# Substitutions in an antibody Fv against OsmE

The target is the osmotically inducible putative lipoprotein OsmE of *Escherichia coli*.

Target sequence: CTAYDRTKDQFVQPVVKDVKKGMSRAQVAQIAGKPSSEVSMIHARGTCQTYILGQRDGKAETYFVALDDTGHVINSGYQTCAEYDTDPQAAK

Starting Fv, numbered sequentially along each chain: VH: QVQLVQSGAEVKKPGASVKVSCKASGYTFTIYNIHWVRQAPGQGLEWIGYIITLNGNTYYNQKFKNRVTMTRDTSTSTAYMELSRLRSEDTAVYYCARALLDDEISSDALDIWGQGTTLTVSS VL: DIQMTQSPSSLSASVGDRVTITCKASQSISQLGYSYLNWYQQKPGKAPKLLIYAASRLASGVPSRFSGSGSGTDFTLTISPVQAEDFATYYCQQDYGLPYTFGAGTKLELK

The predicted pose of the binder on its target:
């Protein structure tokens, strides 16, 4: 399988930007469908969902949705869960 | 009360197209996504794809090689599936189904099904 | 694609029996303590009906004589006690990864 498993060369519309803090998992699914994966975060409480939006320059474009331990959105953005879920105490 | 009602049976020749409708009632159409599943005579179930009813985004089973198009009309609470370049192997019952929502797990379990639309593709 | 293997392909039972149907995935379909495995019942000429989702969660309106268990790759549907209306074909389905896939079905027949 490719990292891009969407319809016939169409880009998925970038409706993921309508994901807002405080939305439940079900509310995110109404906007973005089912995530490609969901994993526990290492450096924060909760989970991080990955959405694969399509490809640019042969690379999958991804959007993350971070959820707290009650299943509500605390952050989202155009990067991977691994990029988002970093040690906040790491040397800067 | 909550139901999905599909269009009637179709008979088509190879190479033609078919468009099946699926009208939702008893719930708010744009809250739940619609999946399509087919079943060839005497066989099991095969997932075709789904549409996000809120915005029209789609996910298709790659097996259908750009032969399938799913759309919806929110003003009539109706989902559509069009299958083109029909082959005899496309003879099946086609179901639309609604995926449930769960706040704890991202599930696409199909909790409400249409009655099915029989498609026969023959010369 | 994730392959779903059901066994047995068919079985016979009497009203009052306990039956178990198994379903095996070609890779783990569990994540975060949840399993992406659904069970459907289908009677001839009818659409499938959801029985169990997330391996063990009973769908709305489904009698408690149906139960599901398992995790990882191995799952079971249990019917106890079997009732007259339970003679049907049962399908497992994974919704872990695209494309979603079904088992080939298990036909439960009256003995």
């Amino acid at each position: 399988c490719t990292a891009y498993d969407r319809t016939k060369d169409q880009f998925v519309q970038p409706v993921v930007k309508d994901v807002k803090k405080g939305m439940s998992r079900a509310q995110v699914a109404q906007i973005a469908g089912k995530p490609s994966s969901e994993v526990s975060m290492i450096h924060a409480r909760g989970t991080c969902q990955t959405y694969i939006l399509g490809q640019r320059d042969g690379k999958a474009e991804t959007y993350f949705v971070a959820l707290d331990d009650t299943g509500h959105v605390i952050n989202s953005g155009y990067q991977t869960c691994a990029e988002y879920d970093t040690d906040p105490q790491a040397a800067k | 009360q909550v139901q999905l009602v599909q269009s009637g049976a179709e008979v088509k020749k190879p190479g033609a197209s078919v468009k099946v409708s699926c009208k939702a009632s008893g719930y708010t159409f744009t809250i739940y996504n619609i999946h399509w599943v087919r079943q060839a005579p005497g066989q099991g179930l095969e997932w075709i794809g789904y549409i996000i009813t809120l915005n029209g985004n789609t996910y298709y089973n790659q097996k259908f090689k750009n032969r399938v198009t799913m759309t919806r009309d929110t003003s009539t609470s109706t989902a559509y599936m069009e299958l083109s370049r029909l082959r005899s192997e496309d003879t099946a019952v086609y179901y639309c189904a609604r995926a449930l929502l769960d706040d704890e797990i991202s599930s696409d379990a199909l909790d409400i099904w249409g009655q099915g639309t029989t498609l026969t593709v023959s010369s | 694609d994730i392959q779903m293997t059901q066994s047995p392909s068919s079985l016979s039972a009497s009203v009052g029996d306990r039956v178990t149907i198994t379903c095996k995935a070609s890779q783990s379909i569990s994540q975060l303590g949840y399993s992406y495995l659904n069970w459907y019942q289908q009677k001839p000429g009818k659409a499938p009906k959801l029985l169990i989702y997330a391996a063990s969660r009973l769908a709305s309106g489904v009698p408690s004589r149906f139960s599901g268990s398992g995790s990882g790759t191995d799952f079971t549907l249990t019917i106890s006690p079997v009732q007259a209306e339970d003679f049907a074909t049962y399908y497992c389905q994974q919704d872990y990864g695209l494309p979603y896939t079904f088992g080939a079905g298990t036909k439960l027949e009256l003995k």

All structures and binding effects here are computed predictions, not measurements.

## Design 1: heavy Leu54 to Asn

Heavy Leu54 to Asn reads as a slight gain in predicted affinity. In CDR-H2, leucine rests against target Ile31, whereas asparagine only grazes target Gln30. The benefit may be indirect, since heavy Asn57 and Tyr59 now meet target Gln13 and Val12. This design becomes the running best.

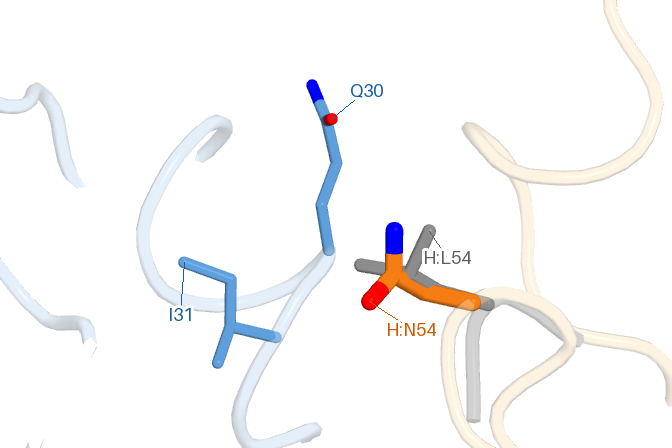
Heavy Leu54 to Asn, with the old side chain gray, the new one orange, and target Gln30 and Ile31 blue. The close-ups each come from a single predicted structure, whose polar contacts are dashed; the text goes by what most predictions agree on, which may be fewer bonds.

## Design 2: heavy Ile31 to Gly

Heavy Ile31 to Gly is predicted to make the Fv a far weaker binder than the running best. The CDR-H1 isoleucine lies against target Gln30, and with glycine the Fv cannot be placed reliably. Lost packing and a looser backbone may both contribute.

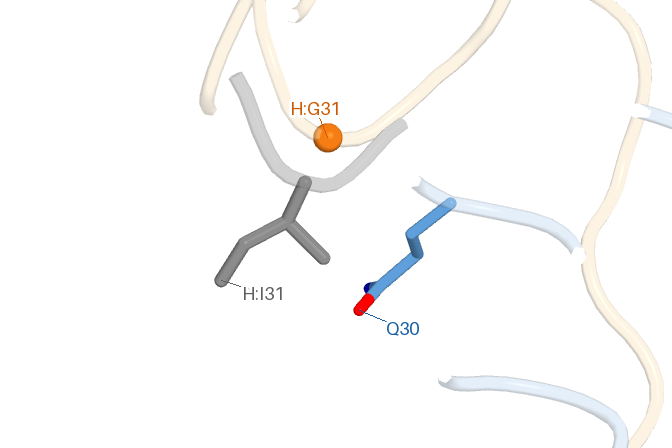
Heavy Ile31 to Gly beside target Gln30.

## Design 3: heavy Asn33 to Gln

The computed effect of heavy Asn33 to Gln is a decrease in binding. The CDR-H1 asparagine hydrogen-bonds to the backbone of target Ala29. Glutamine, one methylene longer, here only brushes target Ala29, Gly33 and Lys34, and heavy Tyr50 trades its bond to the target Lys34 backbone for one to target Arg6.

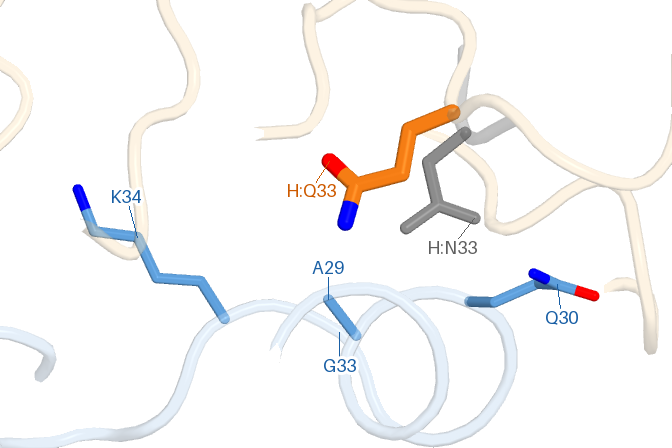
Heavy Asn33 to Gln with target Ala29, Gln30, Gly33 and Lys34.

## Design 4: heavy Asn55 to His

If heavy Asn55 to His is introduced, binding is expected to stay about the same. Histidine gives up packing against target Val15 but preserves the hydrogen bond from CDR-H2 to the target Ile31 backbone, which may be why it is tolerated. The running best keeps asparagine.

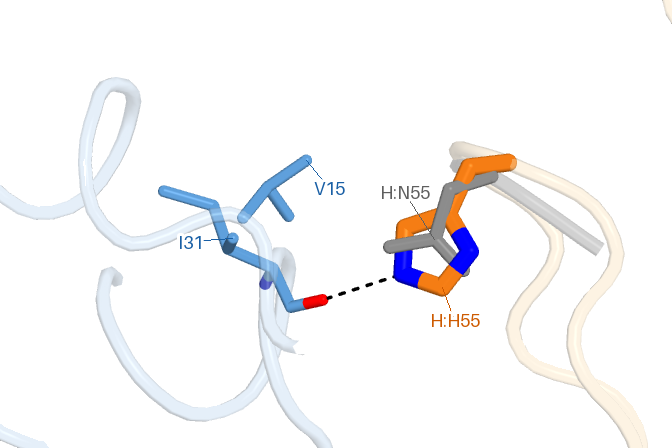
Heavy Asn55 to His with target Val15 and Ile31.

## Design 5: heavy Ile52 to Arg

Heavy Ile52 to Arg brings a large predicted loss of affinity. This CDR-H2 isoleucine covers target Ile31, Ala32 and Gly33, and arginine leaves no dependable binding arrangement. A long, charged side chain probably suits that small nonpolar patch poorly.

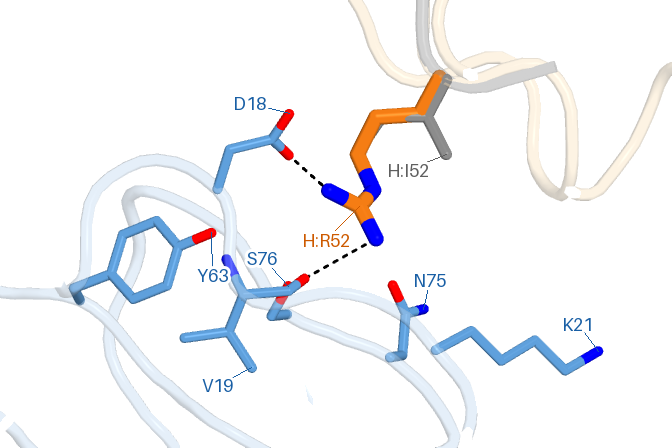
Heavy Ile52 to Arg, the old binder overlaid on the new pose, near target Asp18, Val19, Lys21 and Tyr63.

## Design 6: heavy Ser107 to Thr

Heavy Ser107 to Thr may make the Fv bind slightly more tightly, according to the prediction. Serine in CDR-H3 has no consistent target partner, while threonine just reaches target Lys34. Heavy Glu104 also loses its backbone hydrogen bond to target Arg25, so the contacts do not explain the gain. Threonine joins heavy Asn54 in the running best.

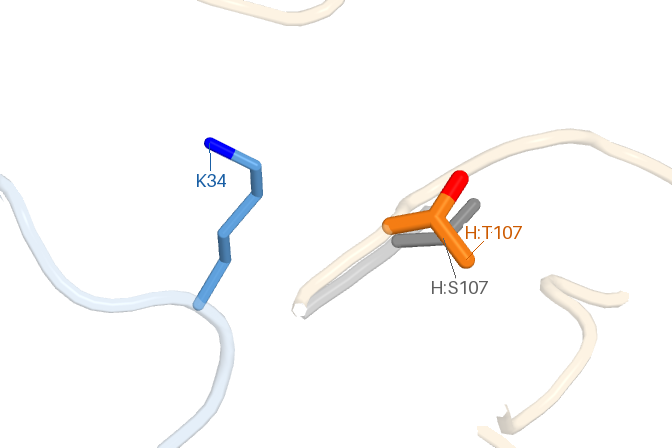
Heavy Ser107 to Thr beside target Lys34.

## Design 7: heavy Ile31 to Phe and Glu104 to Asp, light Gln31 to Gly and Tyr100 to Leu

For these four substitutions together, the computed change is a large decrease in binding. Heavy Phe31 still meets target Gln30, and heavy Asp104 bonds through its backbone to target Arg25. Light Gly31 loses glutamine's hold on target Glu38, while light Leu100 skims target Arg6 in place of Lys34. The Fv shifts, and no single substitution can be blamed from this design alone.

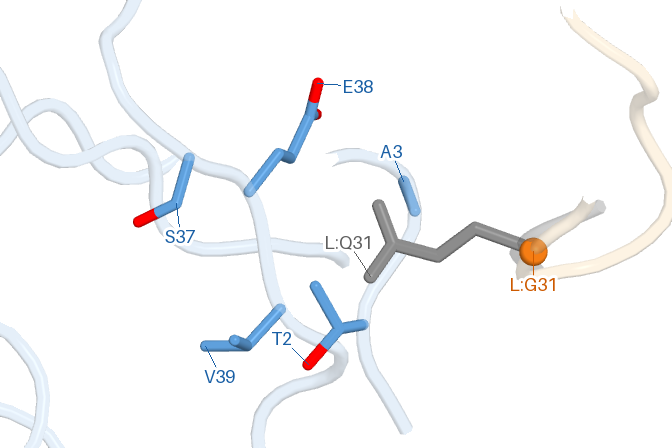
Light Gln31 to Gly with target Thr2, Ala3, Ser37, Glu38 and Val39.

## Design 8: heavy Asn33 to Gln

If heavy Asn33 to Gln is made with heavy Thr107 present, predicted binding is about unchanged. This time glutamine keeps the bond to the target Ala29 backbone, which suggests that the bond matters more than side-chain length. The substitution is not carried forward.

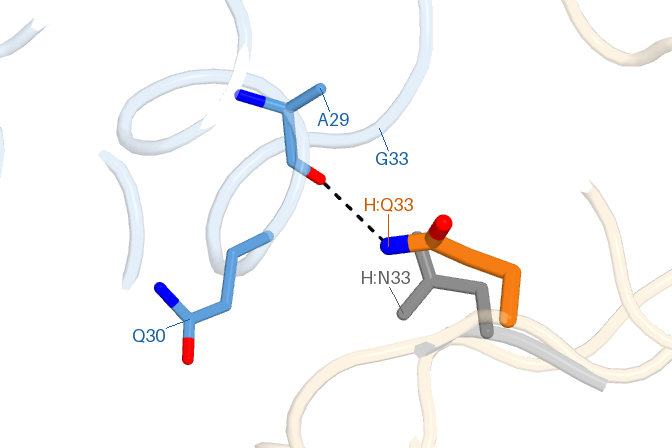
Heavy Asn33 to Gln with target Ala29, Gln30 and Gly33.

## Design 9: light Leu98 to Glu

Light Leu98 to Glu reads as a large loss of modelled affinity. The CDR-L3 leucine has no persistent target contact, yet glutamate leaves the Fv without a credible placement. Burying a charge could be costly, but the contacts offer no explanation.

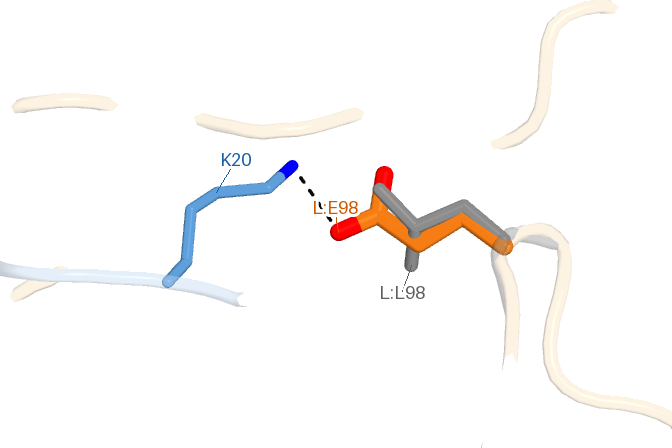
Light Leu98 to Glu, the old binder overlaid on the new pose, near target Lys20.

## Design 10: light Tyr100 to Asp

Light Tyr100 to Asp is expected to leave the Fv a weaker binder than the running best. In CDR-L3, aspartate turns a glancing contact with target Lys34 into a salt bridge, but heavy Asp108 and light Tyr36 stop packing against that lysine. The ion pair may not repay the lost packing and the cost of shedding water.

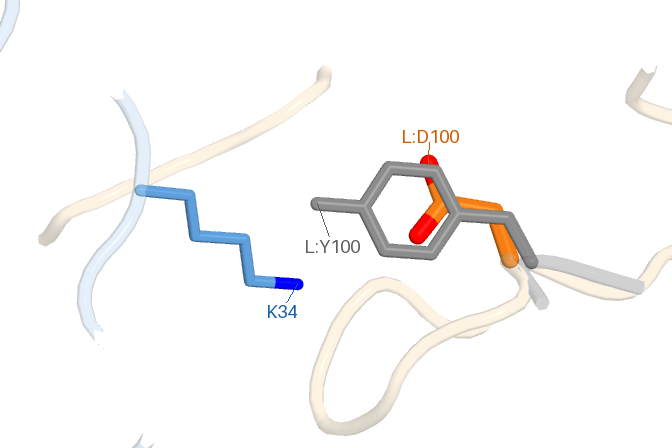
Light Tyr100 to Asp beside target Lys34.

## Design 11: light Gln31 to Gly

For light Gln31 to Gly alone, computed binding decreases. The CDR-L1 glutamine lies against target Glu38 and hydrogen-bonds to its backbone. Glycine does neither, merely brushing target Thr2 and Ala3 as the Fv shifts. Losing this anchor plausibly accounts for part of the loss in design 7.

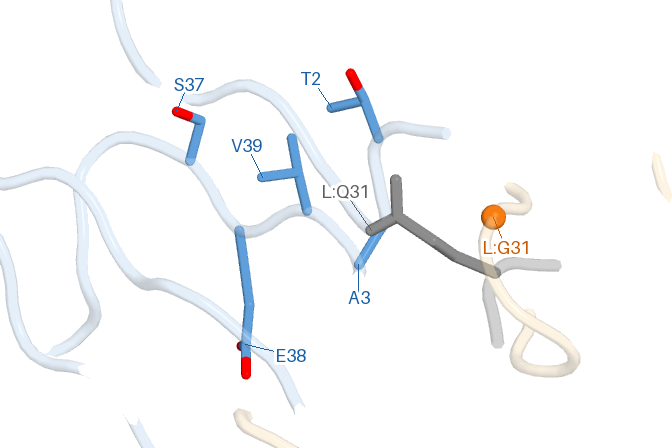
Light Gln31 to Gly with target Thr2, Ala3 and Glu38.

## Design 12: heavy Ile31 to Gly

If heavy Ile31 to Gly is made with heavy Thr107 present, binding is predicted to weaken. Packing against target Gln30 dwindles to a touch, and heavy Asn33 and Tyr50 lose their bonds to the target backbone. In this setting, isoleucine may help hold its neighbours in register.

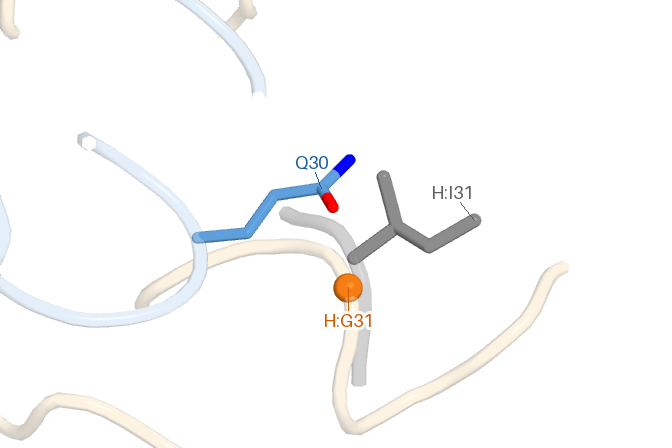
Heavy Ile31 to Gly beside target Gln30.

## Design 13: heavy Glu104 to Asp

Heavy Glu104 to Asp makes no real difference to predicted affinity. The shorter CDR-H3 acid keeps its charge and gains a backbone hydrogen bond to target Arg25, perhaps offset by the lost bond between heavy Tyr50 and target Lys34. Glutamate stays.

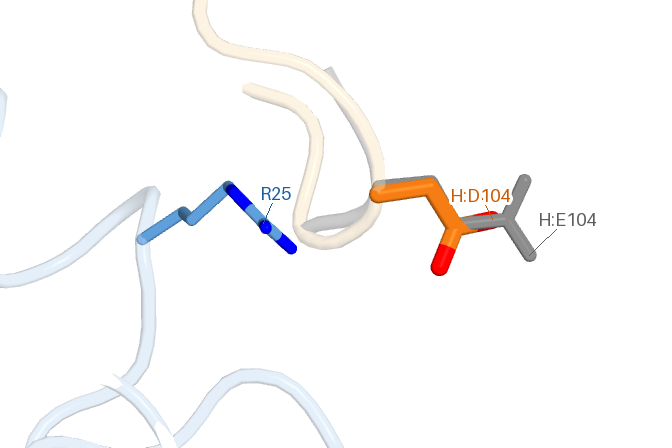
Heavy Glu104 to Asp beside target Arg25.

## Design 14: heavy Ile31 to Gly, Asn33 to Gln, Asp102 to Met and Ser106 to Asp

Together, these substitutions are predicted to make the Fv a stronger binder, and all four enter the running best. In CDR-H3, heavy Ser106 rests on target Pro35 and hydrogen-bonds to target Gln49. Aspartate keeps the proline contact and exchanges that bond for salt bridges to target Arg6 and Lys34, although it sits near the like charge of target Glu38. Heavy Met102, like the aspartate it replaces, only grazes target Arg25 and Ala26.

Heavy Gln33 retains the bond to the target Ala29 backbone and adds one from its own backbone to target Gln30, which heavy Gly31 scarcely reaches. The Fv shifts, moving heavy Ile52 from target Ala32 and Gly33 onto Gln30.

The salt bridges are an attractive explanation, since heavy Gly31 alone is unfavourable and heavy Gln33 alone is neutral at best. No design isolates heavy Asp106, however, so the credit belongs to the combination.

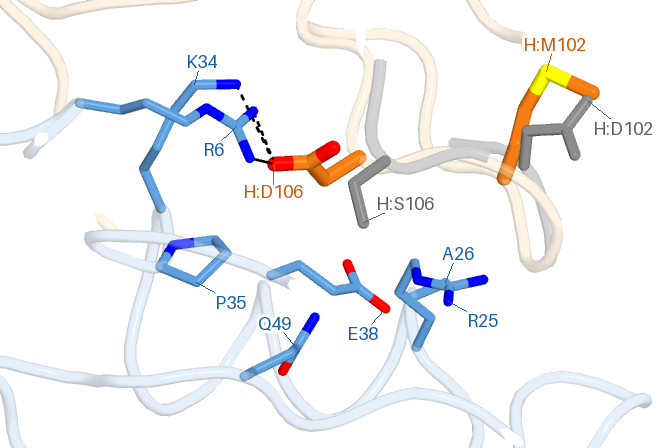
Heavy Ser106 to Asp and Asp102 to Met with target Arg6, Arg25, Ala26, Lys34, Pro35, Glu38 and Gln49.

## Design 15: heavy Asn54 to Leu

The computed change in binding for heavy Asn54 to Leu is negligible. Asparagine now lies against target Gln30 and bonds to its backbone, whereas leucine only skims target Gln30 and Ile31. A new bond from heavy Gln62 to the target Asp9 backbone may compensate. Asparagine stays, though its slight advantage in design 1 appears to depend on context.

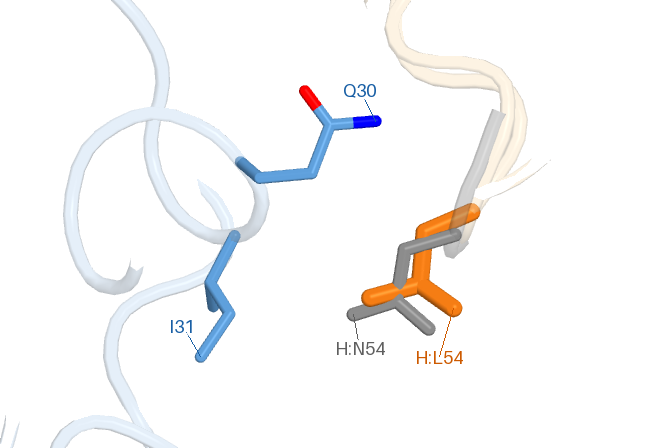
Heavy Asn54 to Leu with target Gln30 and Ile31.

## Design 16: heavy Gln33 to Phe

If heavy Gln33 to Phe is introduced, binding is expected to weaken sharply. Glutamine hydrogen-bonds with target Ala29 and Gln30, and with phenylalanine no trustworthy arrangement emerges. The ring cannot replace the amide's hydrogen bonding and may be too bulky. Glutamine is retained.

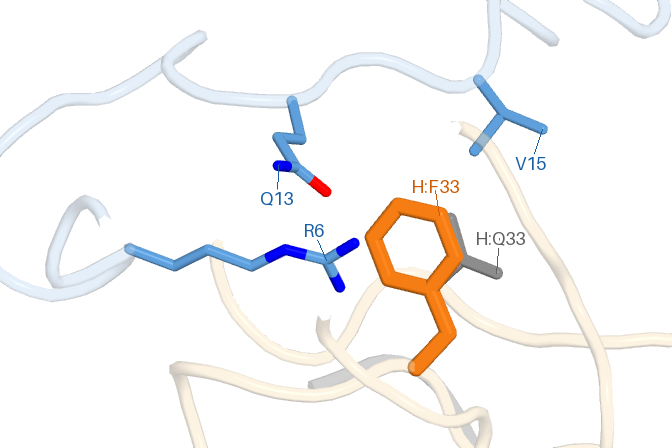
Heavy Gln33 to Phe, the old binder overlaid on the new pose, near target Arg6, Gln13 and Val15.

## The overall best design

Design 14 is the best overall, carrying heavy Ile31 to Gly, Asn33 to Gln, Leu54 to Asn, Asp102 to Met, Ser106 to Asp and Ser107 to Thr. Its predicted binding is far better than that of the starting Fv, and its interface is modelled with moderate confidence.

Its sequence: VH: QVQLVQSGAEVKKPGASVKVSCKASGYTFTGYQIHWVRQAPGQGLEWIGYIITNNGNTYYNQKFKNRVTMTRDTSTSTAYMELSRLRSEDTAVYYCARALLMDEIDTDALDIWGQGTTLTVSS VL: DIQMTQSPSSLSASVGDRVTITCKASQSISQLGYSYLNWYQQKPGKAPKLLIYAASRLASGVPSRFSGSGSGTDFTLTISPVQAEDFATYYCQQDYGLPYTFGAGTKLELK

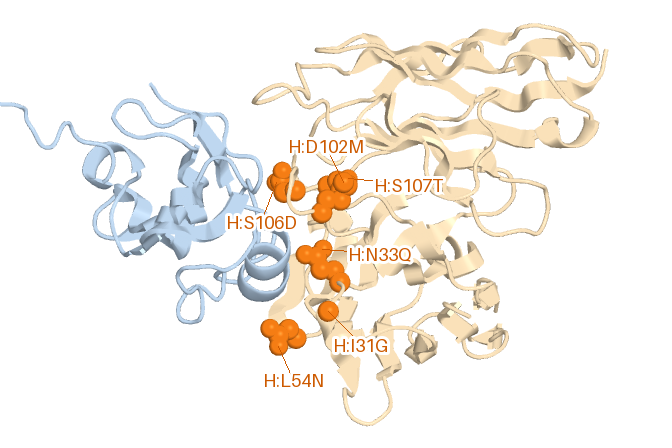
The whole complex, with the target pale blue, the binder pale orange and side chains that differ from the start as orange spheres.

## What OsmE wants from a binder

The predictions favour a binder that follows the target backbone from Ala29 to Lys34. This calls for an amide at heavy 33, a nonpolar side chain such as isoleucine at heavy 52, and a hydrogen-bond donor at heavy 55. Glutamine at light 31 provides a further hold at target Glu38, while heavy Asn54 and Thr107 are slight preferences.

Target Arg6 and Lys34 appear best served by charge and packing together. In the best design, heavy Asp106 pairs with both, light Tyr36 and Tyr96 lie against the arginine, and light Leu98 and Tyr100 lie against the lysine. The evidence for that aspartate extends only to the combination with heavy Gly31, Gln33 and Met102.

The predictions disfavour arginine at heavy 52, phenylalanine at heavy 33, acids at light 98 or 100, glycine at light 31, and glycine introduced alone at heavy 31. They also caution against gaining a salt bridge at the expense of the packing around it.